Antibody Fv mutations against a bacterial RidA family protein

The target was a bacterial RidA family protein with this sequence: MAEQTKQVLDNIKSVLALAGCTMEDVVKTHVYVQDARDFGGFNAVYANYFPKDPPARTTAEARLMIDIKVEIEAIAYKPL

The starting Fv, with each chain numbered sequentially, was: VH: QVQLVESGGGVVQPGGSLRLSCAASGFTFSSAYMHWVRQVPGKGLEWVAIISNDGSFKYYADSVQGRFTISRDNSKKTLFLRMNSLRAEDTAVYYCAKELGQYPYLAYWGQGTLVTVSS VL: DIQMTQSPSTLSASVGDRVTITCRASQGIYDFLAWYQQKPGKAPKLLIYKASTLQSGVPSRFSGSGSGTEFTLTITSLQPEDFATYYCQQIARGFTFGQGTKVEIK

Structure prediction before any mutation:
């Protein structure tokens, strides 16, 4: 879980950077975990990416694709 | 200052039901993930359940799954644990707890409320 | 589930002693471990999170170390208020506590 969470959040950070955004510009996340038992390990990593003023978060347990433990979607807002 | 105050504990017969409440103050309740943890008197700690800030995610220990329901009312800043089909092994002090910021470590605890399941 | 085993179960010590408590996980948990202190009739108190990070307001005589499967809580100079029961908790998969270590006056 920890490694997949890091990979997904690093990928989001990279995509946001292409749009001129940082993780601080994220206002909402949607988190899907395959197994709720892994939530603690997921959250221990996730919290490192939003240390101040974390975005609103919805978390659900869902059946994901083979070998995927976590999926995260992010919405960013950056006024000009 | 974070404060958590449990209530609703008492004596109940096996198979009975009980609802615990946890009144929260001193923080933005609607932003916090909340837990229940129990402790049999003279014994160790057992994690019971977690609920997300908006209630969209709930997860239970195997020992209580299907019998206990965690819920919250953010407008009243209150966490709940509804316990059904109670067994003697559910006898414990029940604590509500708040996470440390977004980290899943239990930084703030209430004083606990005693539930006794006795025939 | 990940089992957490503490040792010793009970420890007798004097004021000023260096005390070491060990917690072993049944599988690797990275540094996803907390230590709690509990006095009789009181709720647990978070001492250390992320295996080694001191919680705000906790005296510097407390320290934590370890990663993977083996973790240690150390009190470098035991004070009268440190006689209590100590629990570790893993949060990597589930939220499992160790069985506790009671630190008693010798």
């Amino acid at each position: 879980m920890a490694e997949q969470t890091k990979q997904v959040l690093d990928n989001i950070k990279s995509v946001l950077a292409l749009a001129g955004c940082t993780m601080e510009d994220v206002v909402k996340t949607h988190v899907y975990v395959q197994d709720a038992r892994d939530f603690g390990g997921f959250n221990a990593v996730y919290a490192n990416y939003f240390p101040k003023d974390p975005p609103a978060r919805t978390t659900a347990e869902a059946r994901l694709m083979i070998d995927i433990k976590v999926e995260i979607e992010a919405i960013a807002y950056k006024p000009l | 200052q974070v404060q958590l105050v449990e209530s609703g504990g008492g004596v109940v017969q096996p198979g009975g039901s009980l609802r615990l409440s946890c009144a929260a103050s001193g923080f933005t309740f609607s932003s916090a993930y909340m837990h229940w943890v129990r402790q049999v008197p003279g014994k160790g700690l057992e994690w019971v359940a977690i609920i997300s800030n908006d209630g969209s995610f709930k997860y239970y220990a195997d020992s209580v799954q299907g019998r206990f329901t965690i819920s919250r009312d953010n407008s009243k800043k209150t966490l709940f644990l509804r316990m059904n089909s109670l067994r003697a092994e559910d006898t414990a002090v029940y604590y509500c707890a708040k996470e440390l910021g977004q980290y899943p470590y239990l930084a703030y605890w209430g004083q606990g409320t005693l539930v006794t399941v006795s025939s | 589930d990940i089992q957490m085993t503490q040792s010793p179960s009970t420890l007798s010590a004097s004021v000023g002693d260096r005390v070491t408590i060990t917690c072993r996980a049944s599988q690797g948990i990275y540094d996803f471990l907390a230590w709690y202190q509990q006095k009789p009739g009181k709720a647990p108190k978070l001492l250390i999170y992320k295996a080694s990070t001191l919680q705000s307001g906790v005296p510097s005589r407390f320290s934590g170390s370890g990663s993977g499967t083996e973790f240690t809580l150390t009190i470098t100079s035991l004070q009268p208020e440190d006689f209590a029961t100590y629990y570790c908790q893993q949060i990597a998969r589930g939220f499992t506590f160790g069985q506790g270590t009671k630190v008693e006056i010798k």

All structures and binding effects described here came from computational prediction, and none was measured.

In comparison to the starting Fv, the mutant carrying heavy-chain N53D showed essentially no change in predicted affinity. Asn53, in CDR-H2, only grazed target Arg57, and aspartate did the same without forming a salt bridge. The starting Fv remained the parent sequence, the best design so far and the base for the next mutant.

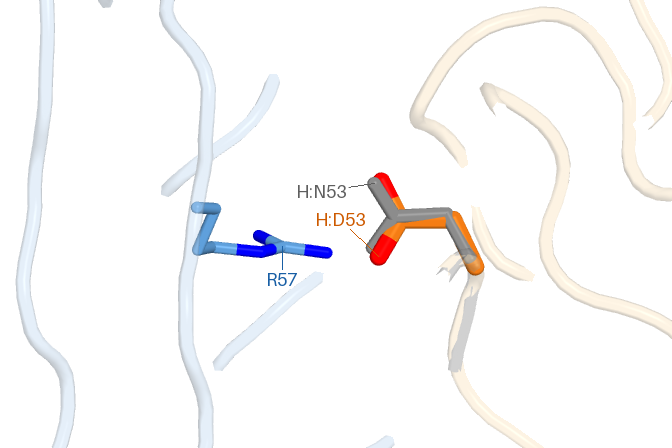
Heavy-chain N53D is shown near target Arg57, with the old side chain gray, the new one orange and the target's residues blue. Dashes in these pictures mark polar contacts in a single prediction; a bond that most other predictions lack is treated as absent in the text.

The predicted effect of heavy-chain F57I/Y59L with light-chain F32S was weaker binding. In CDR-H2, Phe57 had rested against target Ala36, Phe39 and Thr59, while Tyr59 had covered target Ala36 and Arg37 and hydrogen-bonded to the arginine. Phe32 of CDR-L1 had lain over target Ala2, Gly41 and Ala44. The mutant could not be placed reliably on the target, but trading these rings for smaller side chains plausibly cost nonpolar contact. The parent sequence was kept.

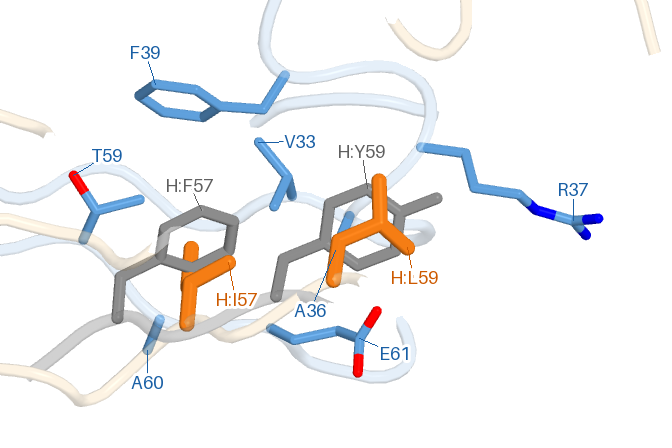
Heavy-chain F57I/Y59L is shown with target residues including Ala36, Arg37, Phe39 and Thr59.

The light-chain G94L mutant was predicted to bind about as well as the parent sequence. The backbone of this CDR-L3 residue hydrogen-bonded to the backbone of target Arg37 both before and after. Leucine added side-chain contact with that arginine, so the site had room for more than glycine, but no clear benefit followed and the mutation was not adopted.

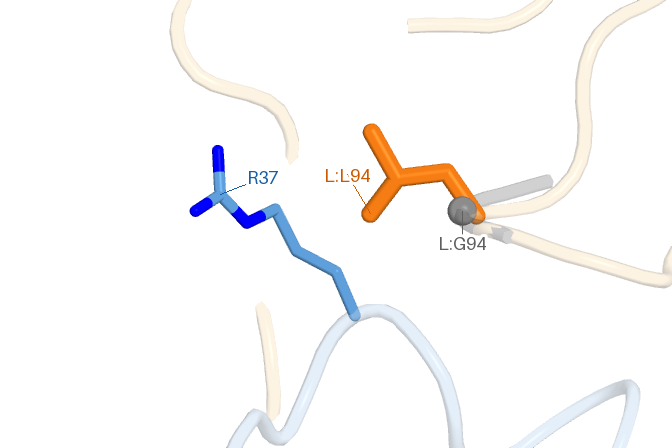
Light-chain G94L is shown beside target Arg37.

Compared with the parent sequence, the mutant carrying heavy-chain Y33F and light-chain A92Y/R93Y showed a loss of predicted affinity. In CDR-H1, Phe33 still touched target Phe39 and Arg57 but lacked the tyrosine's hydrogen bonds to Arg57 and Thr59. In CDR-L3, Arg93 had formed salt bridges with target Asp35 and Asp38; Tyr93 lay against both and hydrogen-bonded to Asp35, but offered no complementary charge. Tyr92 kept its backbone bond to target Gly41 and also leaned on that residue. Elsewhere, heavy-chain Glu99 gained a hydrogen bond to target Asn43, and light-chain Tyr30 left target Ala2. The lost polar interactions may have outweighed the gains, and the mutant was set aside.

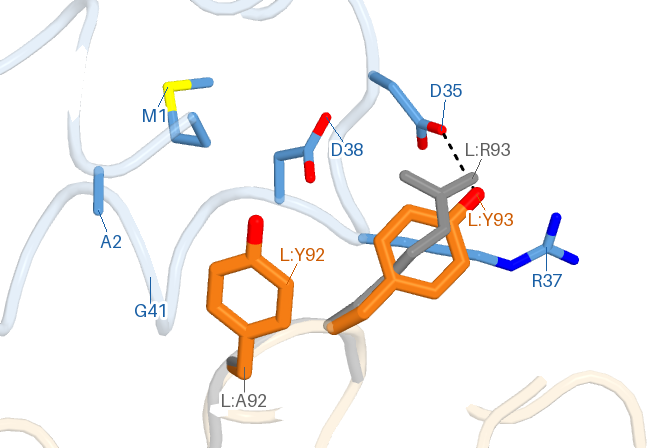
Light-chain A92Y/R93Y is shown with target residues including Asp35, Arg37, Asp38 and Gly41.

With heavy-chain D54N, binding was expected to be neither stronger nor weaker. Asp54 of CDR-H2 had only brushed target Arg57 and Thr58, and asparagine brushed Thr58 alone. As at position 53, charge on this edge of the loop seemed to matter little. The parent sequence stood.

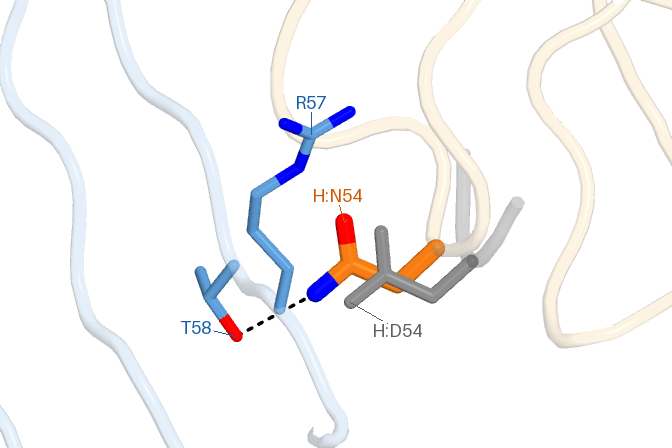
Heavy-chain D54N is shown near target Arg57 and Thr58.

The mutant combining heavy-chain Y59R with light-chain F32W/A92I was predicted to be a far weaker binder than the parent sequence, and was dropped. No dependable model of the complex emerged. Arginine would have put a positive charge where Tyr59 had hydrogen-bonded to target Arg37. Tryptophan and isoleucine would both have added bulk near target Gly41, where Phe32 had packed and Ala92 had made a backbone hydrogen bond. Repulsion and crowding were both possible causes.

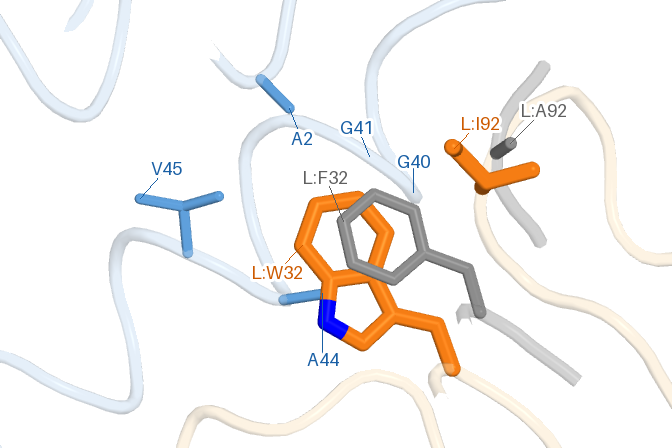
Light-chain F32W/A92I is shown with target Ala2, Gly40, Gly41, Ala44 and Val45.

Relative to the parent sequence, the mutant carrying heavy-chain Q102L/Y103M and light-chain R93E showed a large loss of predicted affinity. In CDR-H3, Gln102 had touched target Ala47 and Pro54 and bonded through its backbone to Asn43, while Tyr103 had touched Ala47 and hydrogen-bonded to Asn48. The new contacts could not be modelled with confidence. Glutamate facing target Asp35 and Asp38 would be expected to turn attraction into repulsion, though its effect was not separated from the CDR-H3 changes. None was retained.

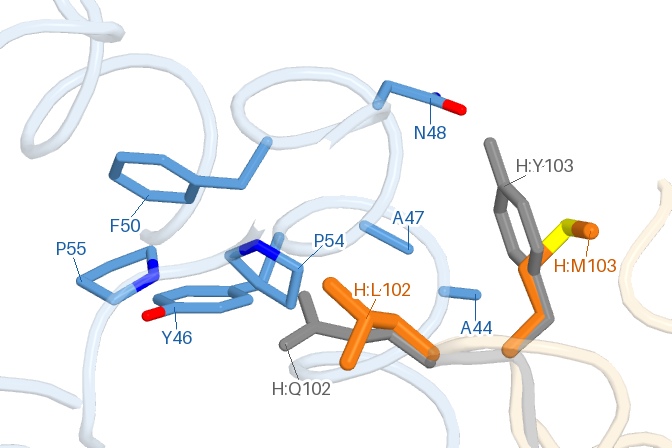
Heavy-chain Q102L/Y103M is shown with target residues including Ala47, Asn48 and Pro54.

The expected effect of heavy-chain Y33W with light-chain F32N/K50R was much weaker binding. The bound arrangement was uncertain, leaving only the old contacts as a guide. Tryptophan may have fitted poorly where Tyr33 met target Phe39, Arg57 and Thr59, and asparagine removed the ring that covered target Gly41 and Ala44. Arginine preserved the charge of CDR-L2 Lys50, but not necessarily its hydrogen bond to target Asn48. The parent sequence was unchanged.

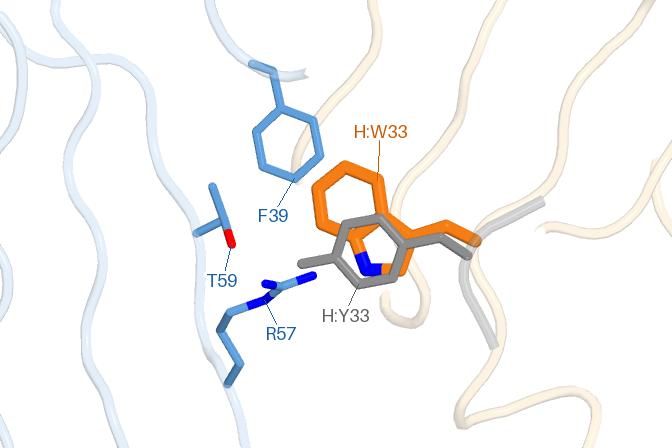
Heavy-chain Y33W is shown with target Phe39, Arg57 and Thr59.

The mutant with heavy-chain F57W/Q102M and light-chain I91L was computed to be a weaker binder than the parent sequence. Met102 kept the glutamine's contacts and added target Tyr46, and Leu91 in CDR-L3 kept the backbone bond to target Gly41 while reaching Gly40. Trp57 stayed on target Ala36 and Phe39 but lost Thr59, whose backbone also lost its hydrogen bond with heavy-chain Ser56. The extra packing may not have made up for a disturbed CDR-H2, although no single mutation could be blamed. The mutant was discarded.

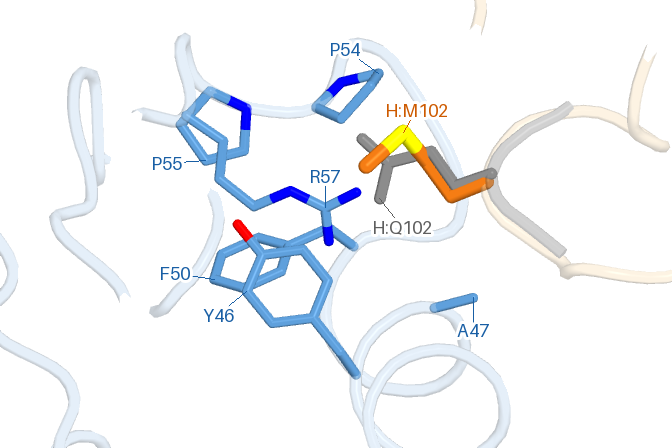
Heavy-chain Q102M is shown with target residues including Tyr46, Ala47 and Pro54.

In comparison to the parent sequence, the mutant carrying heavy-chain Y59E and light-chain Y30N/F95D lost predicted affinity. Each mutation removed a ring from the interface: Tyr59 from target Ala36 and Arg37, CDR-L1 Tyr30 from target Ala2, and CDR-L3 Phe95 from target Gly40. Without a trustworthy structure, it was unclear whether Glu59 paired with Arg37. Small nonpolar residues offer little to repay a polar group for shedding water, which may have contributed. The parent sequence was kept.

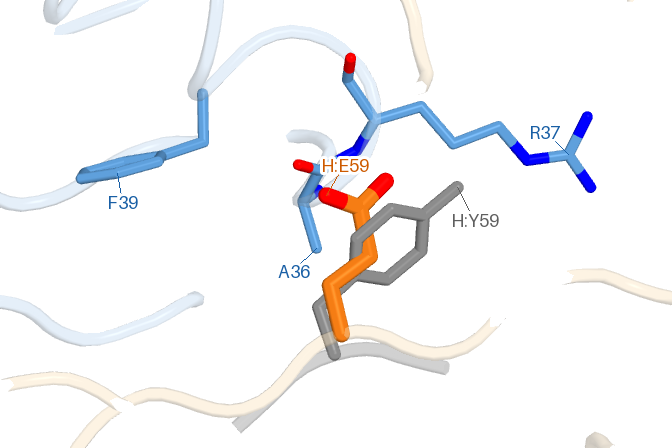
Heavy-chain Y59E is shown with target Ala36, Arg37 and Phe39.

The computed effect of heavy-chain Y59L with light-chain A92D/G94L was stronger binding. Leu59 still lay against target Ala36 and Arg37, though without the tyrosine's hydrogen bond, and Leu94 added contact with Arg37. Asp92 and Leu94 preserved the backbone bonds to target Gly41 and Arg37, respectively, while heavy-chain Tyr33 and Ser56 lost their hydrogen bonds to target Thr59. Leucines may suit the aliphatic stem of Arg37, but the contacts did not clearly explain the gain. Since G94L alone had been neutral, the other mutations or the combination presumably mattered. This mutant became the parent sequence.

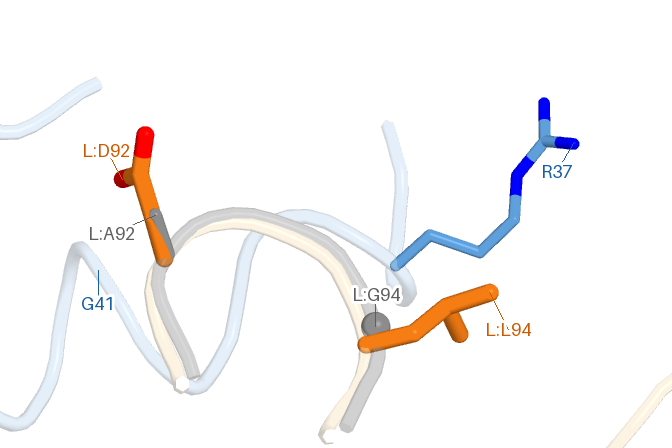
Light-chain A92D/G94L is shown with target Arg37 and Gly41.

The mutant with heavy-chain P104R and light-chain I91F/R93A was predicted to bind far more weakly than the new parent sequence, and was not carried forward. Pro104 of CDR-H3 had sat against target Gly40, Asn43 and Ala44, near the backbone bond between Ile91 and target Gly41. No reliable binding mode was found. The larger side chains may have crowded this helix, and Ala93 could not have kept the salt bridges to target Asp35 and Asp38.

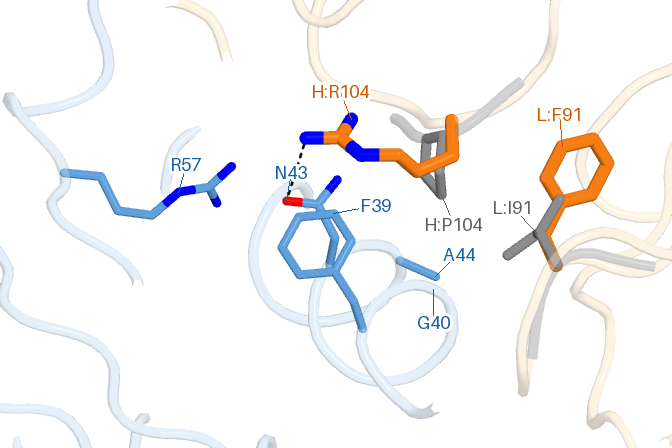
Heavy-chain P104R and light-chain I91F are shown with target residues including Gly40, Asn43 and Ala44.

Against the parent sequence, the light-chain I91T mutant showed a loss of predicted affinity. Threonine kept the backbone hydrogen bond to target Gly41, and heavy-chain Tyr33 even regained its bond to target Thr59, so the contacts did not account for the result. Isoleucine may have helped support the loops from within the Fv, and it was retained.

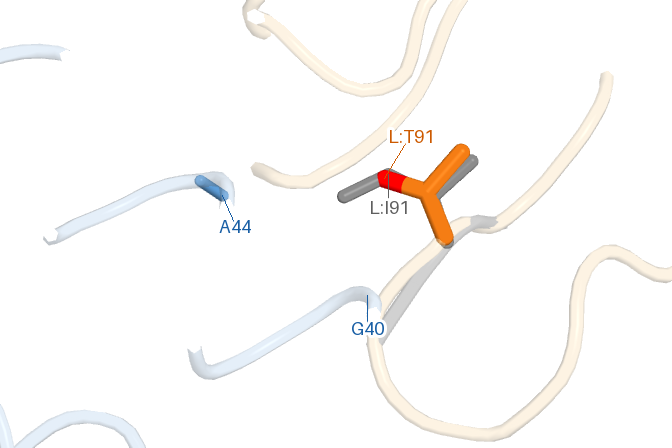
Light-chain I91T is shown near target Gly40 and Ala44.

The expected effect of heavy-chain P104D was stronger binding. Proline's packing against target Gly40, Asn43 and Ala44 gave way to a hydrogen bond between Asp104 and Asn43. A short carboxylate is a good acceptor for an asparagine amide, which may explain why it outperformed the nonpolar ring. Here the gain could be assigned to one mutation, which entered the parent sequence.

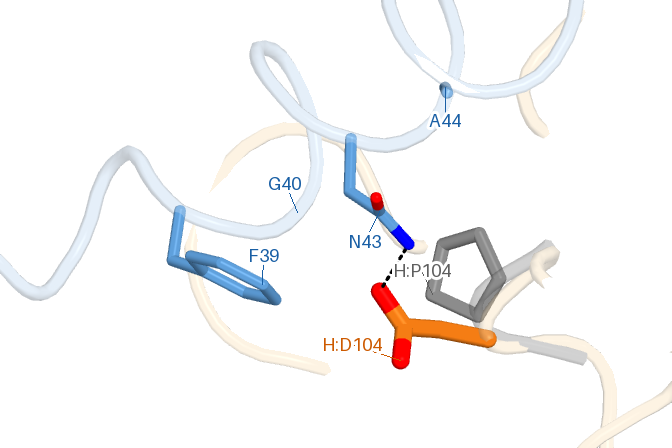
Heavy-chain P104D is shown with target Phe39, Gly40, Asn43 and Ala44.

The heavy-chain E99Q mutant was essentially no different from the parent sequence in predicted binding. Neither glutamate nor glutamine at this CDR-H3 position made persistent contact with the target, consistent with the charge being dispensable. The parent sequence stayed as it was.

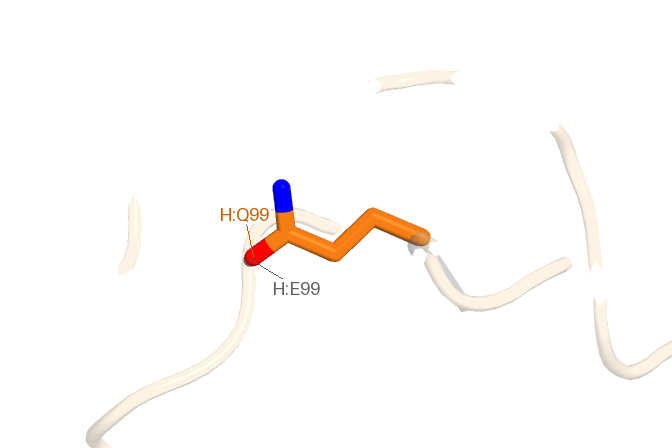
Heavy-chain E99Q is shown with no target residue near enough to be drawn.

Compared with the parent sequence, the mutant carrying heavy-chain F57E and light-chain D92N/L94F showed a loss of computed affinity. Glu57 touched target Thr59 but gave up the phenylalanine's contact with Ala36 and Phe39, a nonpolar patch ill suited to a carboxylate. Asn92 and Phe94 preserved the contacts of the residues they replaced, yet target Arg37 lost its salt bridges with heavy-chain Asp62 and light-chain Asp1, both in the framework. Either the packing or the salt bridges could have mattered, and the mutant was set aside.

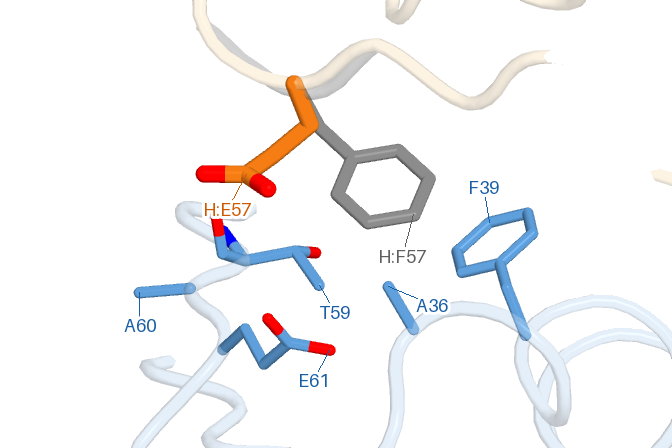
Heavy-chain F57E is shown with target residues including Ala36, Phe39 and Thr59.

The predicted effect of heavy-chain Y33L/E99Q/Y103V was stronger binding. Leu33 stayed against target Phe39 without the hydrogen bond to Arg57, and Gln99 lightly touched target Asn43. Val103 rested on target Ala44 instead of Ala47, and target Asn48 lost its hydrogen bonds with both Tyr103 and light-chain Lys50. Meanwhile, heavy-chain Gln102 gained a hydrogen bond to the backbone of target Pro51. The smaller side chains may have let CDR-H3 settle differently. E99Q alone had been neutral, but the other mutations were never tested singly. All three were kept.

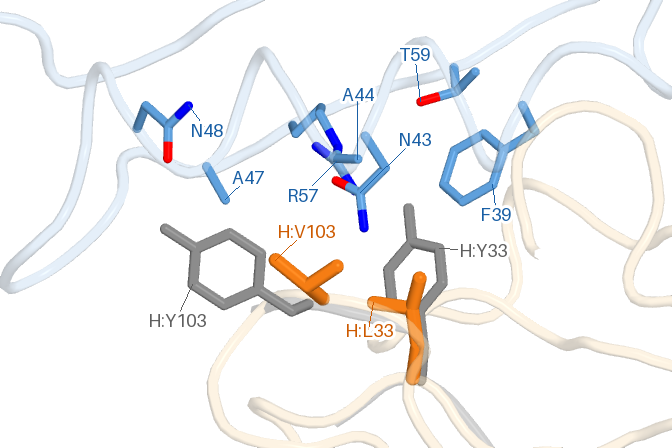
Heavy-chain Y33L/Y103V is shown with target residues including Phe39, Ala44, Ala47, Asn48 and Arg57.

That mutant was the best design overall and was predicted to bind far more strongly than the starting Fv, with a confidently modelled interface. It carried heavy-chain Y33L/Y59L/E99Q/Y103V/P104D and light-chain A92D/G94L: VH: QVQLVESGGGVVQPGGSLRLSCAASGFTFSSALMHWVRQVPGKGLEWVAIISNDGSFKLYADSVQGRFTISRDNSKKTLFLRMNSLRAEDTAVYYCAKQLGQVDYLAYWGQGTLVTVSS VL: DIQMTQSPSTLSASVGDRVTITCRASQGIYDFLAWYQQKPGKAPKLLIYKASTLQSGVPSRFSGSGSGTEFTLTITSLQPEDFATYYCQQIDRLFTFGQGTKVEIK

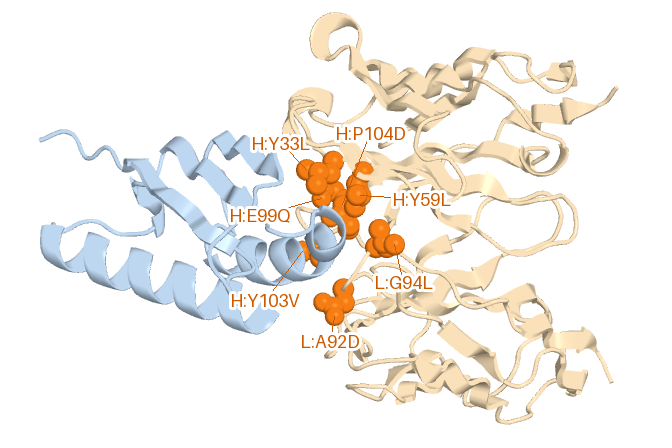
The final complex is shown with the target pale blue, the binder pale orange and the side chains that differ from the start as orange spheres.

Overall, the predictions favored nonpolar cover over the target's helical surface. Heavy-chain Leu33, Ile50 and Phe57 gathered around target Phe39, and heavy-chain Leu59 and light-chain Leu94 lay against target Arg37. Light-chain Tyr30, Phe32 and Phe95, with heavy-chain Val103, covered the small target residues Ala2, Gly40, Gly41 and Ala44. The favored polar partners were heavy-chain Asp104 for target Asn43, heavy-chain Gln102 for the backbone of target Phe50 and Pro51, and light-chain Arg93 for target Asp35 and Asp38. The CDR-L3 backbone bonded to target Arg37 and Gly41, and light-chain Asp1 paired with Arg37.

Single mutations gave the clearest support, favoring aspartate over proline at heavy-chain 104 and isoleucine over threonine at light-chain 91, while charge changes at heavy-chain 53, 54 and 99 made little difference. On the less certain evidence of combined mutations, the predictions disfavored replacing heavy-chain Phe57 or light-chain Phe32, Arg93 or Phe95, and placing arginine at heavy-chain 59 or 104. The tyrosine hydrogen bonds at heavy-chain 33, 59 and 103 appeared dispensable, since the design with the strongest predicted binding had aliphatic side chains there.